# Antibody substitutions against an AlpA family transcriptional regulator

The target is an AlpA family transcriptional regulator: MTLKEQYARVKQLASAPSTPEKIYTVKTGENAGMKRKVSAKPERVGLLPVSEKTIWEWVRQGKFPKPIKVSANVTVWRLSEIQAWMEEKGMGVSQ

The starting antibody Fv has a heavy chain (HC) and a light chain (LC), each numbered sequentially: VH: QVQLVQSGAEVKKPGASVKVSCKAFGYTFTDHYIHWVRQAPGQGLEWVGWIDPEDGETNYAQKFQGRVTMTRDTSISTAYMELSRLRSDDTAVYYCARGWPLVTALVIWGQGTMVTVSS VL: DIQMTQSPSSVSASVGDRVTIACRASESISYYLNWYQQRPGKAPQLLIYAAFFVRSGVPSRFSGSGSGTDFTLTINSLQPEDFATYYCQQYRYYRLTFGGGTKLEIK

Modelled complex:
Amino acid sequence: MTLKEQYARVKQLASAPSTPEKIYTVKTGENAGMKRKVSAKPERVGLLPVSEKTIWEWVRQGKFPKPIKVSANVTVWRLSEIQAWMEEKGMGVSQ
Amino acid sequence: QVQLVQSGAEVKKPGASVKVSCKAFGYTFTDHYIHWVRQAPGQGLEWVGWIDPEDGETNYAQKFQGRVTMTRDTSISTAYMELSRLRSDDTAVYYCARGWPLVTALVIWGQGTMVTVSS
Amino acid sequence: DIQMTQSPSSVSASVGDRVTIACRASESISYYLNWYQQRPGKAPQLLIYAAFFVRSGVPSRFSGSGSGTDFTLTINSLQPEDFATYYCQQYRYYRLTFGGGTKLEIK
């Protein structure tokens, strides 16, 4: 299997810190005063130590490889392009 | 051409200090961390720490806490590592290296500086 | 600090052999592992980063695999220039740790 044939979604590229369980009181709307539970989420460690938000911001700024939209709900990157991008950043020279 | 050029070999007595320099060429010095790695004769690689040249923030391996100080002078694109209270087992080649961002791979290495500590 | 254990500490092999070098982390490091080659008298050179990306210009006989705690470097057909010492290095949590090294010697 070659890197040209492998793809990753943003969730496989990005990382997220763990978040604890939270309980809060709904402040507005017809459910005001009710308790809501936000479940704990474990840490997720992707290929890069950055958030999904950061990946998308880099795409918007033209600072990251453009993704491939496979379908309306599926967006991926070629891992070979991610590798080329990392090596370009690693070789970094004066602007 | 990106490169790191280190100061020359040093011979020191136990209890002294040594300060090794690492001058950067061919890139914006403040854009990349500088790592220091040492290797005693016939032994493996040992990470000493890093410095962020932008703001001077440092991070040292636990073994070297209290004995190592890393600094930089951005006006001359130079990083420094000072190791104090030297002892014979500090005899090693000391490398500076530039890491890749994100995957923290040490790709650009200085030529190394031999520090010999003998009585 | 995360401890990196390499095995074996040395291996003897012949040109053309397949060699596998193992690296184990004391806790999960995901894919955050690099492999280096060091020839005598030279600074280390990066071979593989993020566990499985082979650096541009590195011969295709080198490959890396693993994630979490267990990683391998494989050299499929040893060449004379491959006789060197190999190190793994983790980079999770801002602090680097190298394995103890594996010396690859000609048989």
């Amino acid at each position: 299997m070659t890197l040209k044939e492998q793809y990753a979604r943003v969730k496989q590229l990005a990382s997220a810190p763990s978040t604890p369980e939270k309980i809060y009181t709904v402040k507005t709307g017809e459910n005001a005063g009710m308790k809501r539970k936000v479940s704990a989420k474990p840490e997720r460690v992707g290929l890069l130590p950055v958030s999904e938000k950061t990946i998308w911001e880099w795409v918007r700024q033209g600072k990251f490889p453009k993704p491939i939209k496979v379908s309306a709900n599926v967006t991926v990157w070629r891992l070979s392009e991610i590798q080329a991008w990392m090596e370009e950043k690693g070789m970094g020279v004066s602007q | 051409q990106v490169q790191l050029v280190q100061s020359g070999a040093e011979v020191k007595k136990p209890g002294a200090s040594v300060k090794v320099s690492c001058k950067a060429f061919g890139y914006t010095f403040t854009d990349h961390y500088i790592h220091w790695v040492r290797q005693a004769p016939g032994q493996g690689l040992e990470w000493v720490g890093w410095i962020d040249p932008e703001d001077g923030e440092t991070n040292y391996a636990q073994k070297f806490q209290g004995r190592v100080t890393m600094t930089r002078d951005t006006s001359i694109s130079t990083a420094y590592m000072e190791l104090s209270r030297l002892r014979s087992d500090d005899t090693a080649v000391y490398y500076c290296a530039r890491g890749w961002p994100l995957v923290t791979a040490l790709v650009i290495w200085g030529q190394g500086t031999m520090v010999t500590v003998s009585s | 600090d995360i401890q990196m254990t390499q095995s074996p500490s040395s291996v003897s092999a012949s040109v053309g052999d397949r060699v596998t070098i193992a690296c184990r982390a004391s806790e999960s490091i995901s894919y955050y592992l690099n492999w280096y080659q060091q020839r005598p008298g030279k600074a280390p050179q990066l071979l593989i980063y993020a566990a499985f990306f082979v650096r541009s210009g590195v011969p295709s006989r080198f490959s890396g695999s693993g994630s979490g705690t267990d990683f391998t470097l494989t050299i499929n057909s040893l060449q004379p220039e491959d006789f060197a010492t190999y190190y793994c290095q983790q980079y999770r949590y801002y602090r680097l740790t190298f394995g103890g090294g594996t010396k690859l010697e000609i048989k």

Every structure and binding outcome here is computed rather than measured.

1. Would the LC Y49N mutant outperform the starting design? No, it is predicted to bind far worse. Although LC Tyr49 is a framework residue, it lies against target Gln83, Met86 and Glu87 and hydrogen bonds to Gln83 and Glu87. The mutant cannot be placed reliably on the target. Asparagine is probably too short to replace both the ring and its hydroxyl.

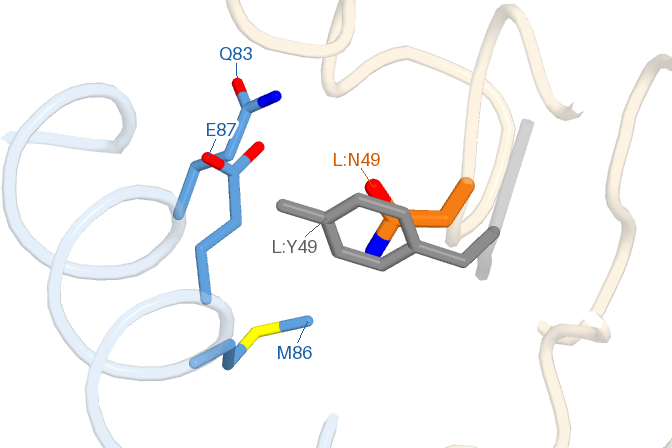
LC Y49N beside target Gln83, Met86 and Glu87, with the old side chain gray, the new one orange and target residues blue. Only one of the repeated predictions is pictured each time, with dashes for its possible hydrogen bonds; a bond that most other predictions lack is treated as absent in the text.

2. Following HC Y27G and LC R55L, how does binding compare with the start? It is predicted to be about the same, so neither substitution is kept. HC position 27, in CDR-H1, makes no lasting target contact with either residue. In CDR-L2, LC Leu55 rests against target Glu87, which the arginine only grazes, but this brings no apparent benefit.

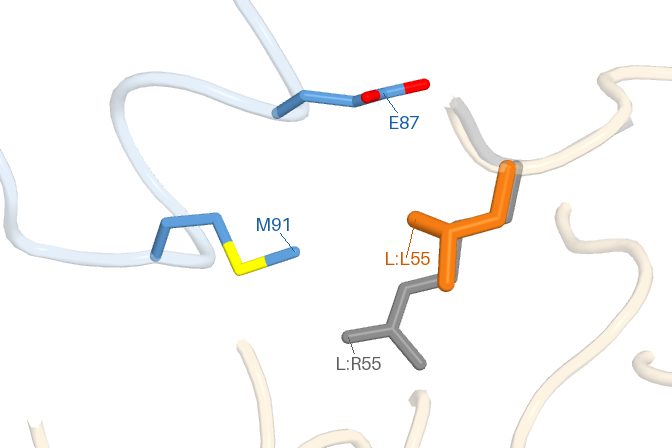
LC R55L near target Glu87 and Met91.

3. Does the mutant with HC G26R and LC Y32F bind less well than the start? Yes, predicted binding is worse. In CDR-L1, LC Tyr32 contacts target Val45 and Pro49 and hydrogen bonds to Ser15 and the Gly46 backbone, while HC Gly26 has no regular partner. The mutant's placement is uncertain. Losing the tyrosine hydroxyl is a plausible cause, though the new arginine could contribute.

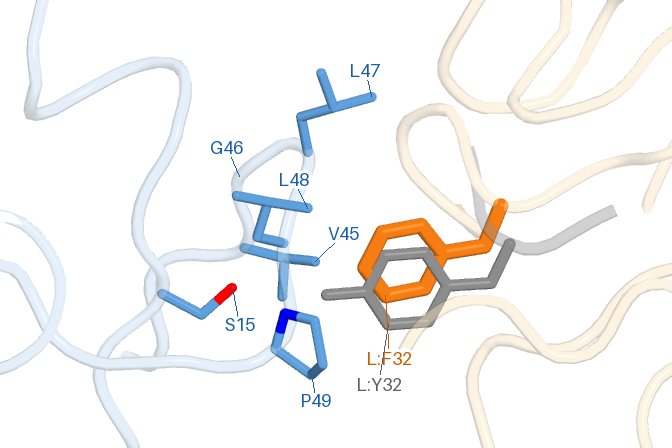
LC Y32F with target Ser15 and the loop from Val45 to Pro49.

4. Would LC Y32E alone beat the starting design? No, it is expected to bind far worse, and no dependable bound structure emerges. Glutamate removes the ring that meets target Val45 and Pro49. When charged, it also cannot donate a hydrogen bond to a backbone carbonyl, which likely makes it a poor match for this loop.

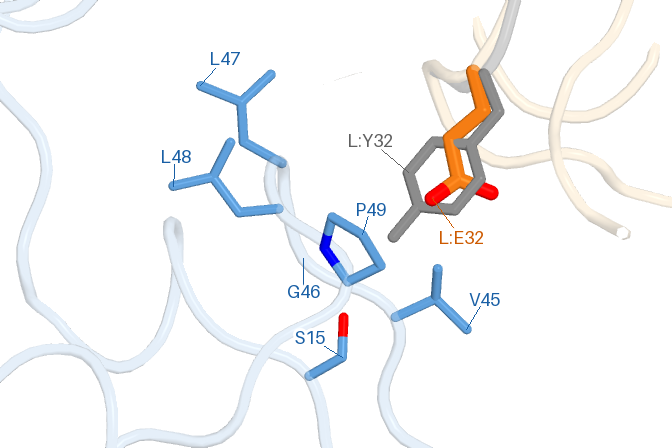
LC Y32E, laid onto the earlier design's pose, with target Ser15 and Val45 to Pro49.

5. How does the binder fare after HC H32F and HC V107P? It is predicted to bind far better and becomes the best design so far. In CDR-H1, HC His32 only brushes target Lys89, whereas phenylalanine lies against Gly90, whose lack of a side chain can let a ring approach the backbone. In CDR-H3, HC Pro107 meets target Met91, where valine had no stable contact. HC Trp100 also gains target Trp85, while LC Tyr32 loses its bond to target Ser15. Added nonpolar packing probably explains the gain, but neither substitution can be credited alone.

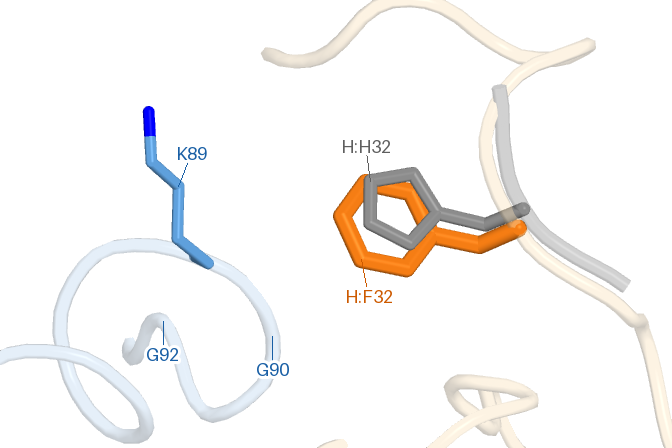
HC H32F beside target Lys89, Gly90 and Gly92.

6. Does adding HC P101K and HC T104F weaken the best design so far? No, modelled binding improves, and both are carried forward. Neither CDR-H3 position touches the target consistently just before or after the change, and HC Leu102 loses contact with target Trp85. The contacts do not explain this result.

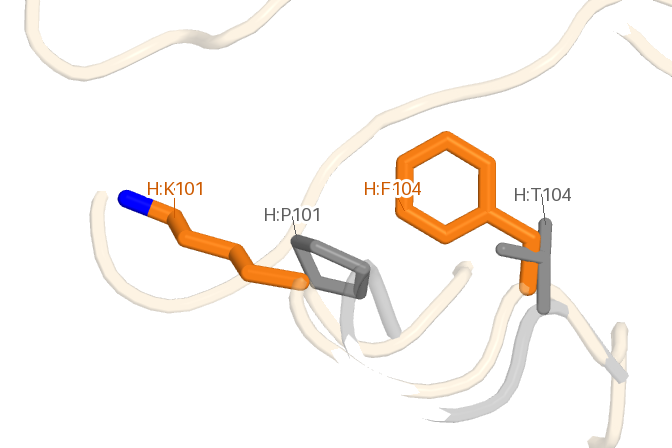
HC P101K and HC T104F, with no target residue close enough to draw.

7. Would the HC A105L mutant outperform the best design so far? Yes, it is predicted to bind better, and it takes the lead. Both alanine and leucine at this CDR-H3 position touch target Met91, but HC Trp100 and HC Val103 now let go of that methionine. HC Leu102 regains target Trp85, and LC Tyr32 gains contact with target Pro49 and a bond to the Leu48 backbone. The larger leucine may cover Met91 more fully and let its neighbours resettle.

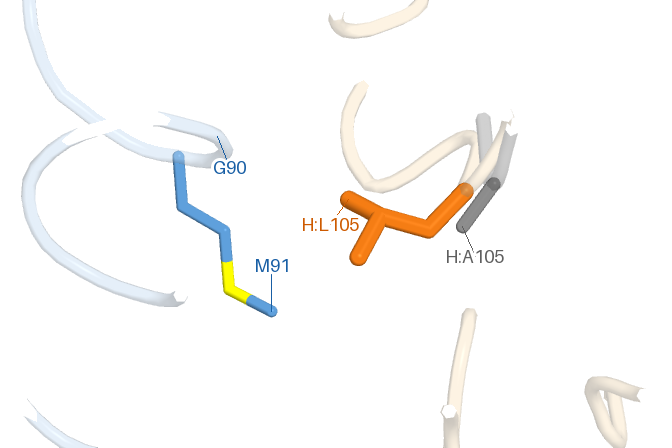
HC A105L next to target Gly90 and Met91.

8. With LC Y32W, how does binding compare? The prediction is a tie, so tyrosine stays. Tryptophan still contacts target Val45 and Pro49 and bonds to the Gly46 backbone. It gives up the bond to target Ser15 and packing against Leu47, and trades a backbone bond at Leu48 for one at Leu47. LC Ser30 adds a bond to the target Gly46 backbone. Read alongside phenylalanine and glutamate, this suggests that the site suits an aromatic hydrogen bond donor.

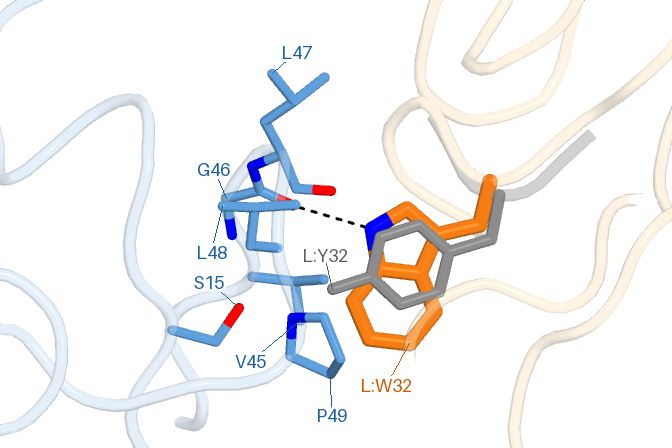
LC Y32W with target Ser15 and Val45 to Pro49.

9. Does the LC V54L mutant bind less well than the best design so far? No, it is predicted to do about as well, and valine is retained. This CDR-L2 position bonds to target Gln83 through its backbone, which either residue can do. An added contact between LC Phe52 and target Leu3 makes no evident difference.

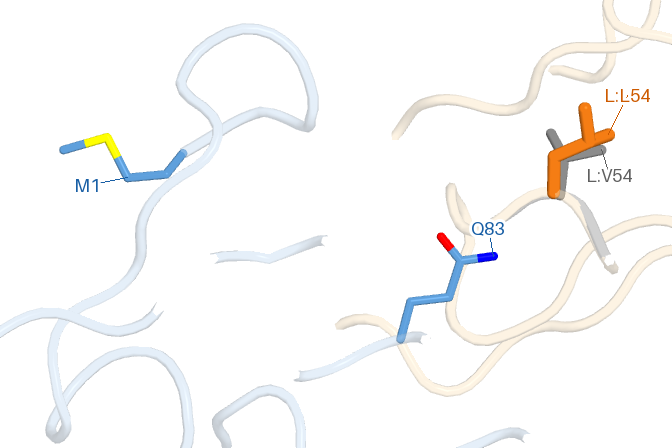
LC V54L near target Met1 and Gln83.

10. Would HC F32I with LC S56R improve on the best design so far? No, computed binding is worse. HC Phe32 lies against target Gly90, Val93 and Ser94, and isoleucine holds none of them. LC Arg56 keeps the backbone bond to target Glu87 but replaces serine's side-chain bond there with one to Gln95. HC Arg98 also loses its bond to target Gly90, and HC Leu102 its contact with target Trp85. Either substitution could be responsible.

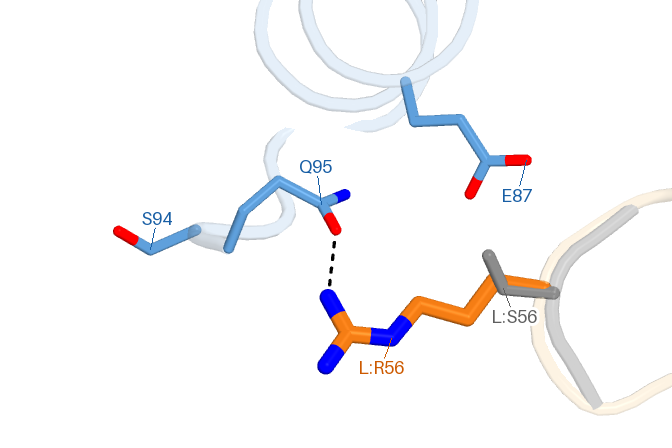
LC S56R with target Glu87, Ser94 and Gln95.

11. Where does HC V103P leave the binder? It is predicted to bind worse than the best design so far. Proline contacts target Met86 as valine does, but neighbouring HC Leu102 loses target Trp85. Proline's restricted backbone may bend CDR-H3 unfavorably. That lost contact is unlikely to be the whole story, since mutant 6 loses it too and improves.

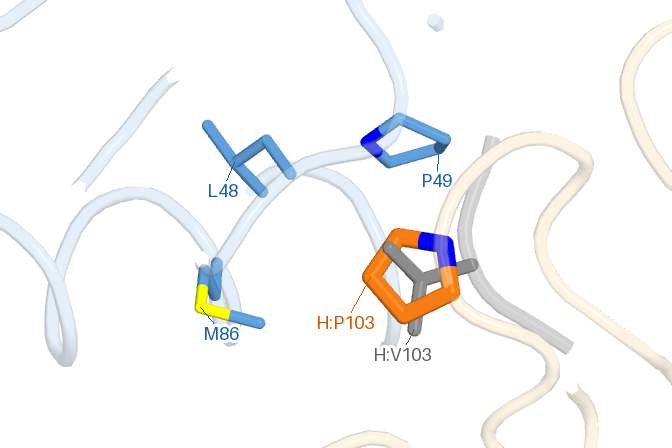
HC V103P beside target Leu48, Pro49 and Met86.

12. Does combining HC F32E and HC L102W weaken binding? Yes, the predicted drop is large. HC Glu32 only skims target Lys89, giving up the ring's contacts with Gly90, Val93 and Ser94. HC Trp102 keeps target Trp58 and reaches Val50, but loses Pro49 and Trp85. LC Tyr49 also stops packing against target Gln83, and LC Ser56 loses a bond to target Glu87. Charge at one site, bulk at the other, or both may shift the fit.

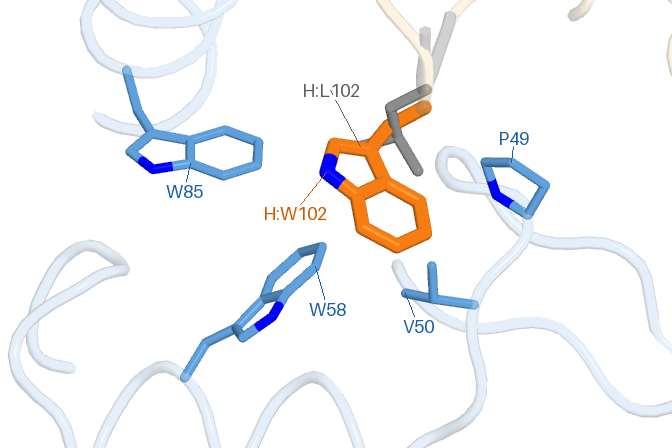
HC L102W among target Pro49, Val50, Trp58 and Trp85.

13. Would HC W100Y with LC V54H beat the best design so far? No, it is expected to bind far worse, with no trustworthy placement on the target. HC Trp100 spans target Trp85, Met86, Lys89 and Gly90, a surface that tyrosine's smaller ring may not cover. LC His54 could in principle keep the backbone bond to target Gln83, but its effect is not tested separately.

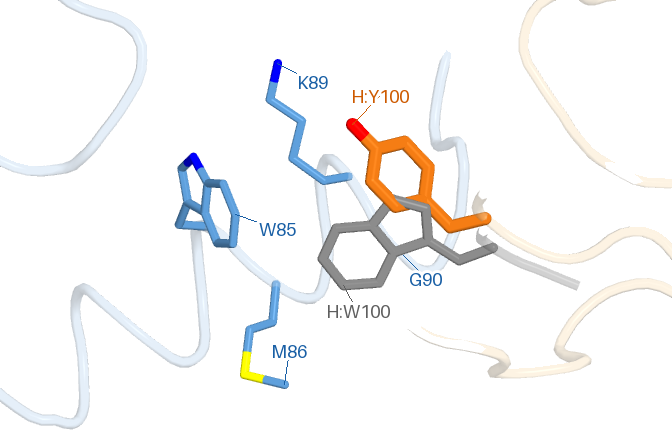
HC W100Y with target Trp85, Met86, Lys89 and Gly90.

14. After HC R98Q and HC P107H, how does binding compare with the best design so far? It is modelled as worse. In CDR-H3, HC Arg98 hydrogen bonds to the backbones of target Gly90 and Gly92, at a helix end where exposed carbonyls should suit its positive charge. The shorter, neutral glutamine makes no lasting contact. HC His107 still touches target Met91 and adds a bond to its backbone, apparently without making up the loss.

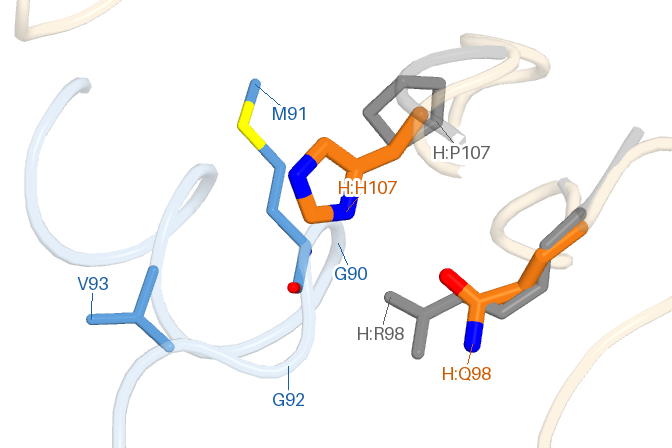
HC P107H and HC R98Q with target Gly90 to Val93.

15. Does the mutant with HC P107Y and LC F53L bind less well? Yes, far less well in the prediction. In CDR-L2, LC Phe53 contacts target Leu47, Leu79, Gln83 and Met86, while leucine keeps only Leu47 and Gln83. HC Tyr107 reaches target Val93 as well as Met91, and HC Arg98 moves a backbone bond from target Gly90 to Met91. HC Val103 loses target Met86, and LC Ser30 its bond to target Val45. An underfilled hydrophobic patch and crowding by tyrosine are both plausible causes.

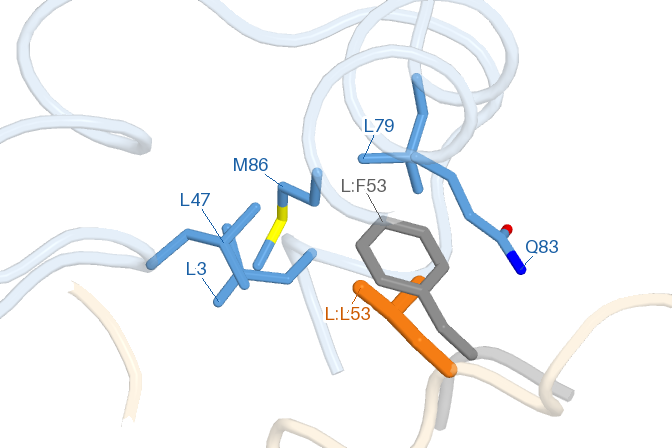
LC F53L among target Leu3, Leu47, Leu79, Gln83 and Met86.

16. Would LC Y49H with LC F53V outperform the best design so far? No, predicted binding is far worse, and the bound arrangement is unresolved. The original rings both meet target Gln83 and Met86, with LC Tyr49 extending to target Glu87 and Met91, and LC Phe53 to target Leu47 and Leu79. Shrinking both probably removes much of the light chain's hold on this helix.

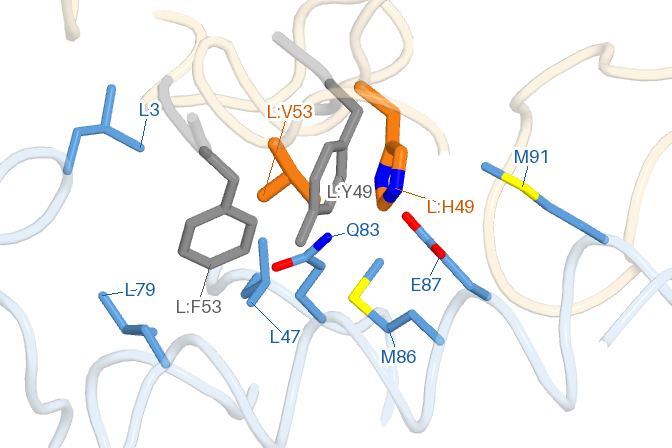
LC Y49H and LC F53V with target residues including Leu47, Leu79, Gln83, Met86 and Glu87.

The best design overall is mutant 7, which is predicted to bind far better than the start. It carries HC H32F, P101K, T104F, A105L and V107P, with the light chain unchanged: VH: QVQLVQSGAEVKKPGASVKVSCKAFGYTFTDFYIHWVRQAPGQGLEWVGWIDPEDGETNYAQKFQGRVTMTRDTSISTAYMELSRLRSDDTAVYYCARGWKLVFLLPIWGQGTMVTVSS VL: DIQMTQSPSSVSASVGDRVTIACRASESISYYLNWYQQRPGKAPQLLIYAAFFVRSGVPSRFSGSGSGTDFTLTINSLQPEDFATYYCQQYRYYRLTFGGGTKLEIK

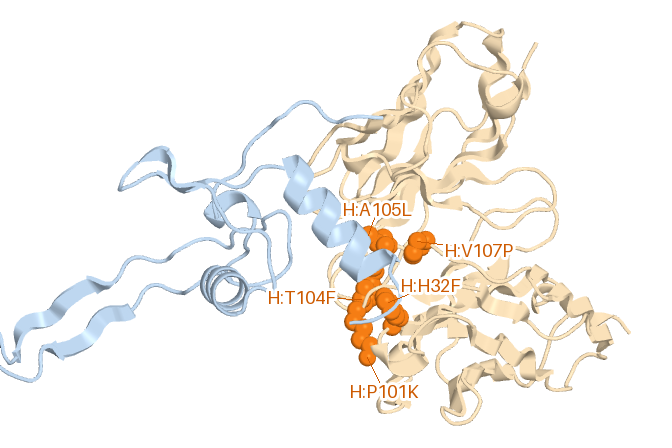
The final complex, with the target pale blue, the binder pale orange and side chains that differ from the start as orange spheres.

The predictions favor a binder that covers the target helix around Gln83 to Met91 with aromatic and other nonpolar side chains. On the heavy chain, that means Phe32 and Trp100 against target Gly90, Leu105 and Pro107 against target Met91, and Leu102 at target Pro49, Trp58 and Trp85. HC Arg98 supplies a long hydrogen bond donor for the helix end. HC Lys101 and HC Phe104 are favored as a pair, for reasons the contacts leave open.

On the light chain, the predictions favor Tyr49 for packing and hydrogen bonding at target Gln83 and Glu87, Phe53 for the adjoining hydrophobic patch, and tyrosine or tryptophan at position 32 for the target's Val45 to Pro49 loop. LC position 54 binds through its backbone and accepts valine or leucine.

The clearest things to avoid are asparagine at LC 49, glutamate at LC 32 and proline at HC 103. Paired substitutions also argue, less directly, against removing or shrinking the rings at HC 32, HC 100 and LC 53, replacing HC Arg98 or LC Ser56, and putting aromatic bulk at HC 102 or HC 107.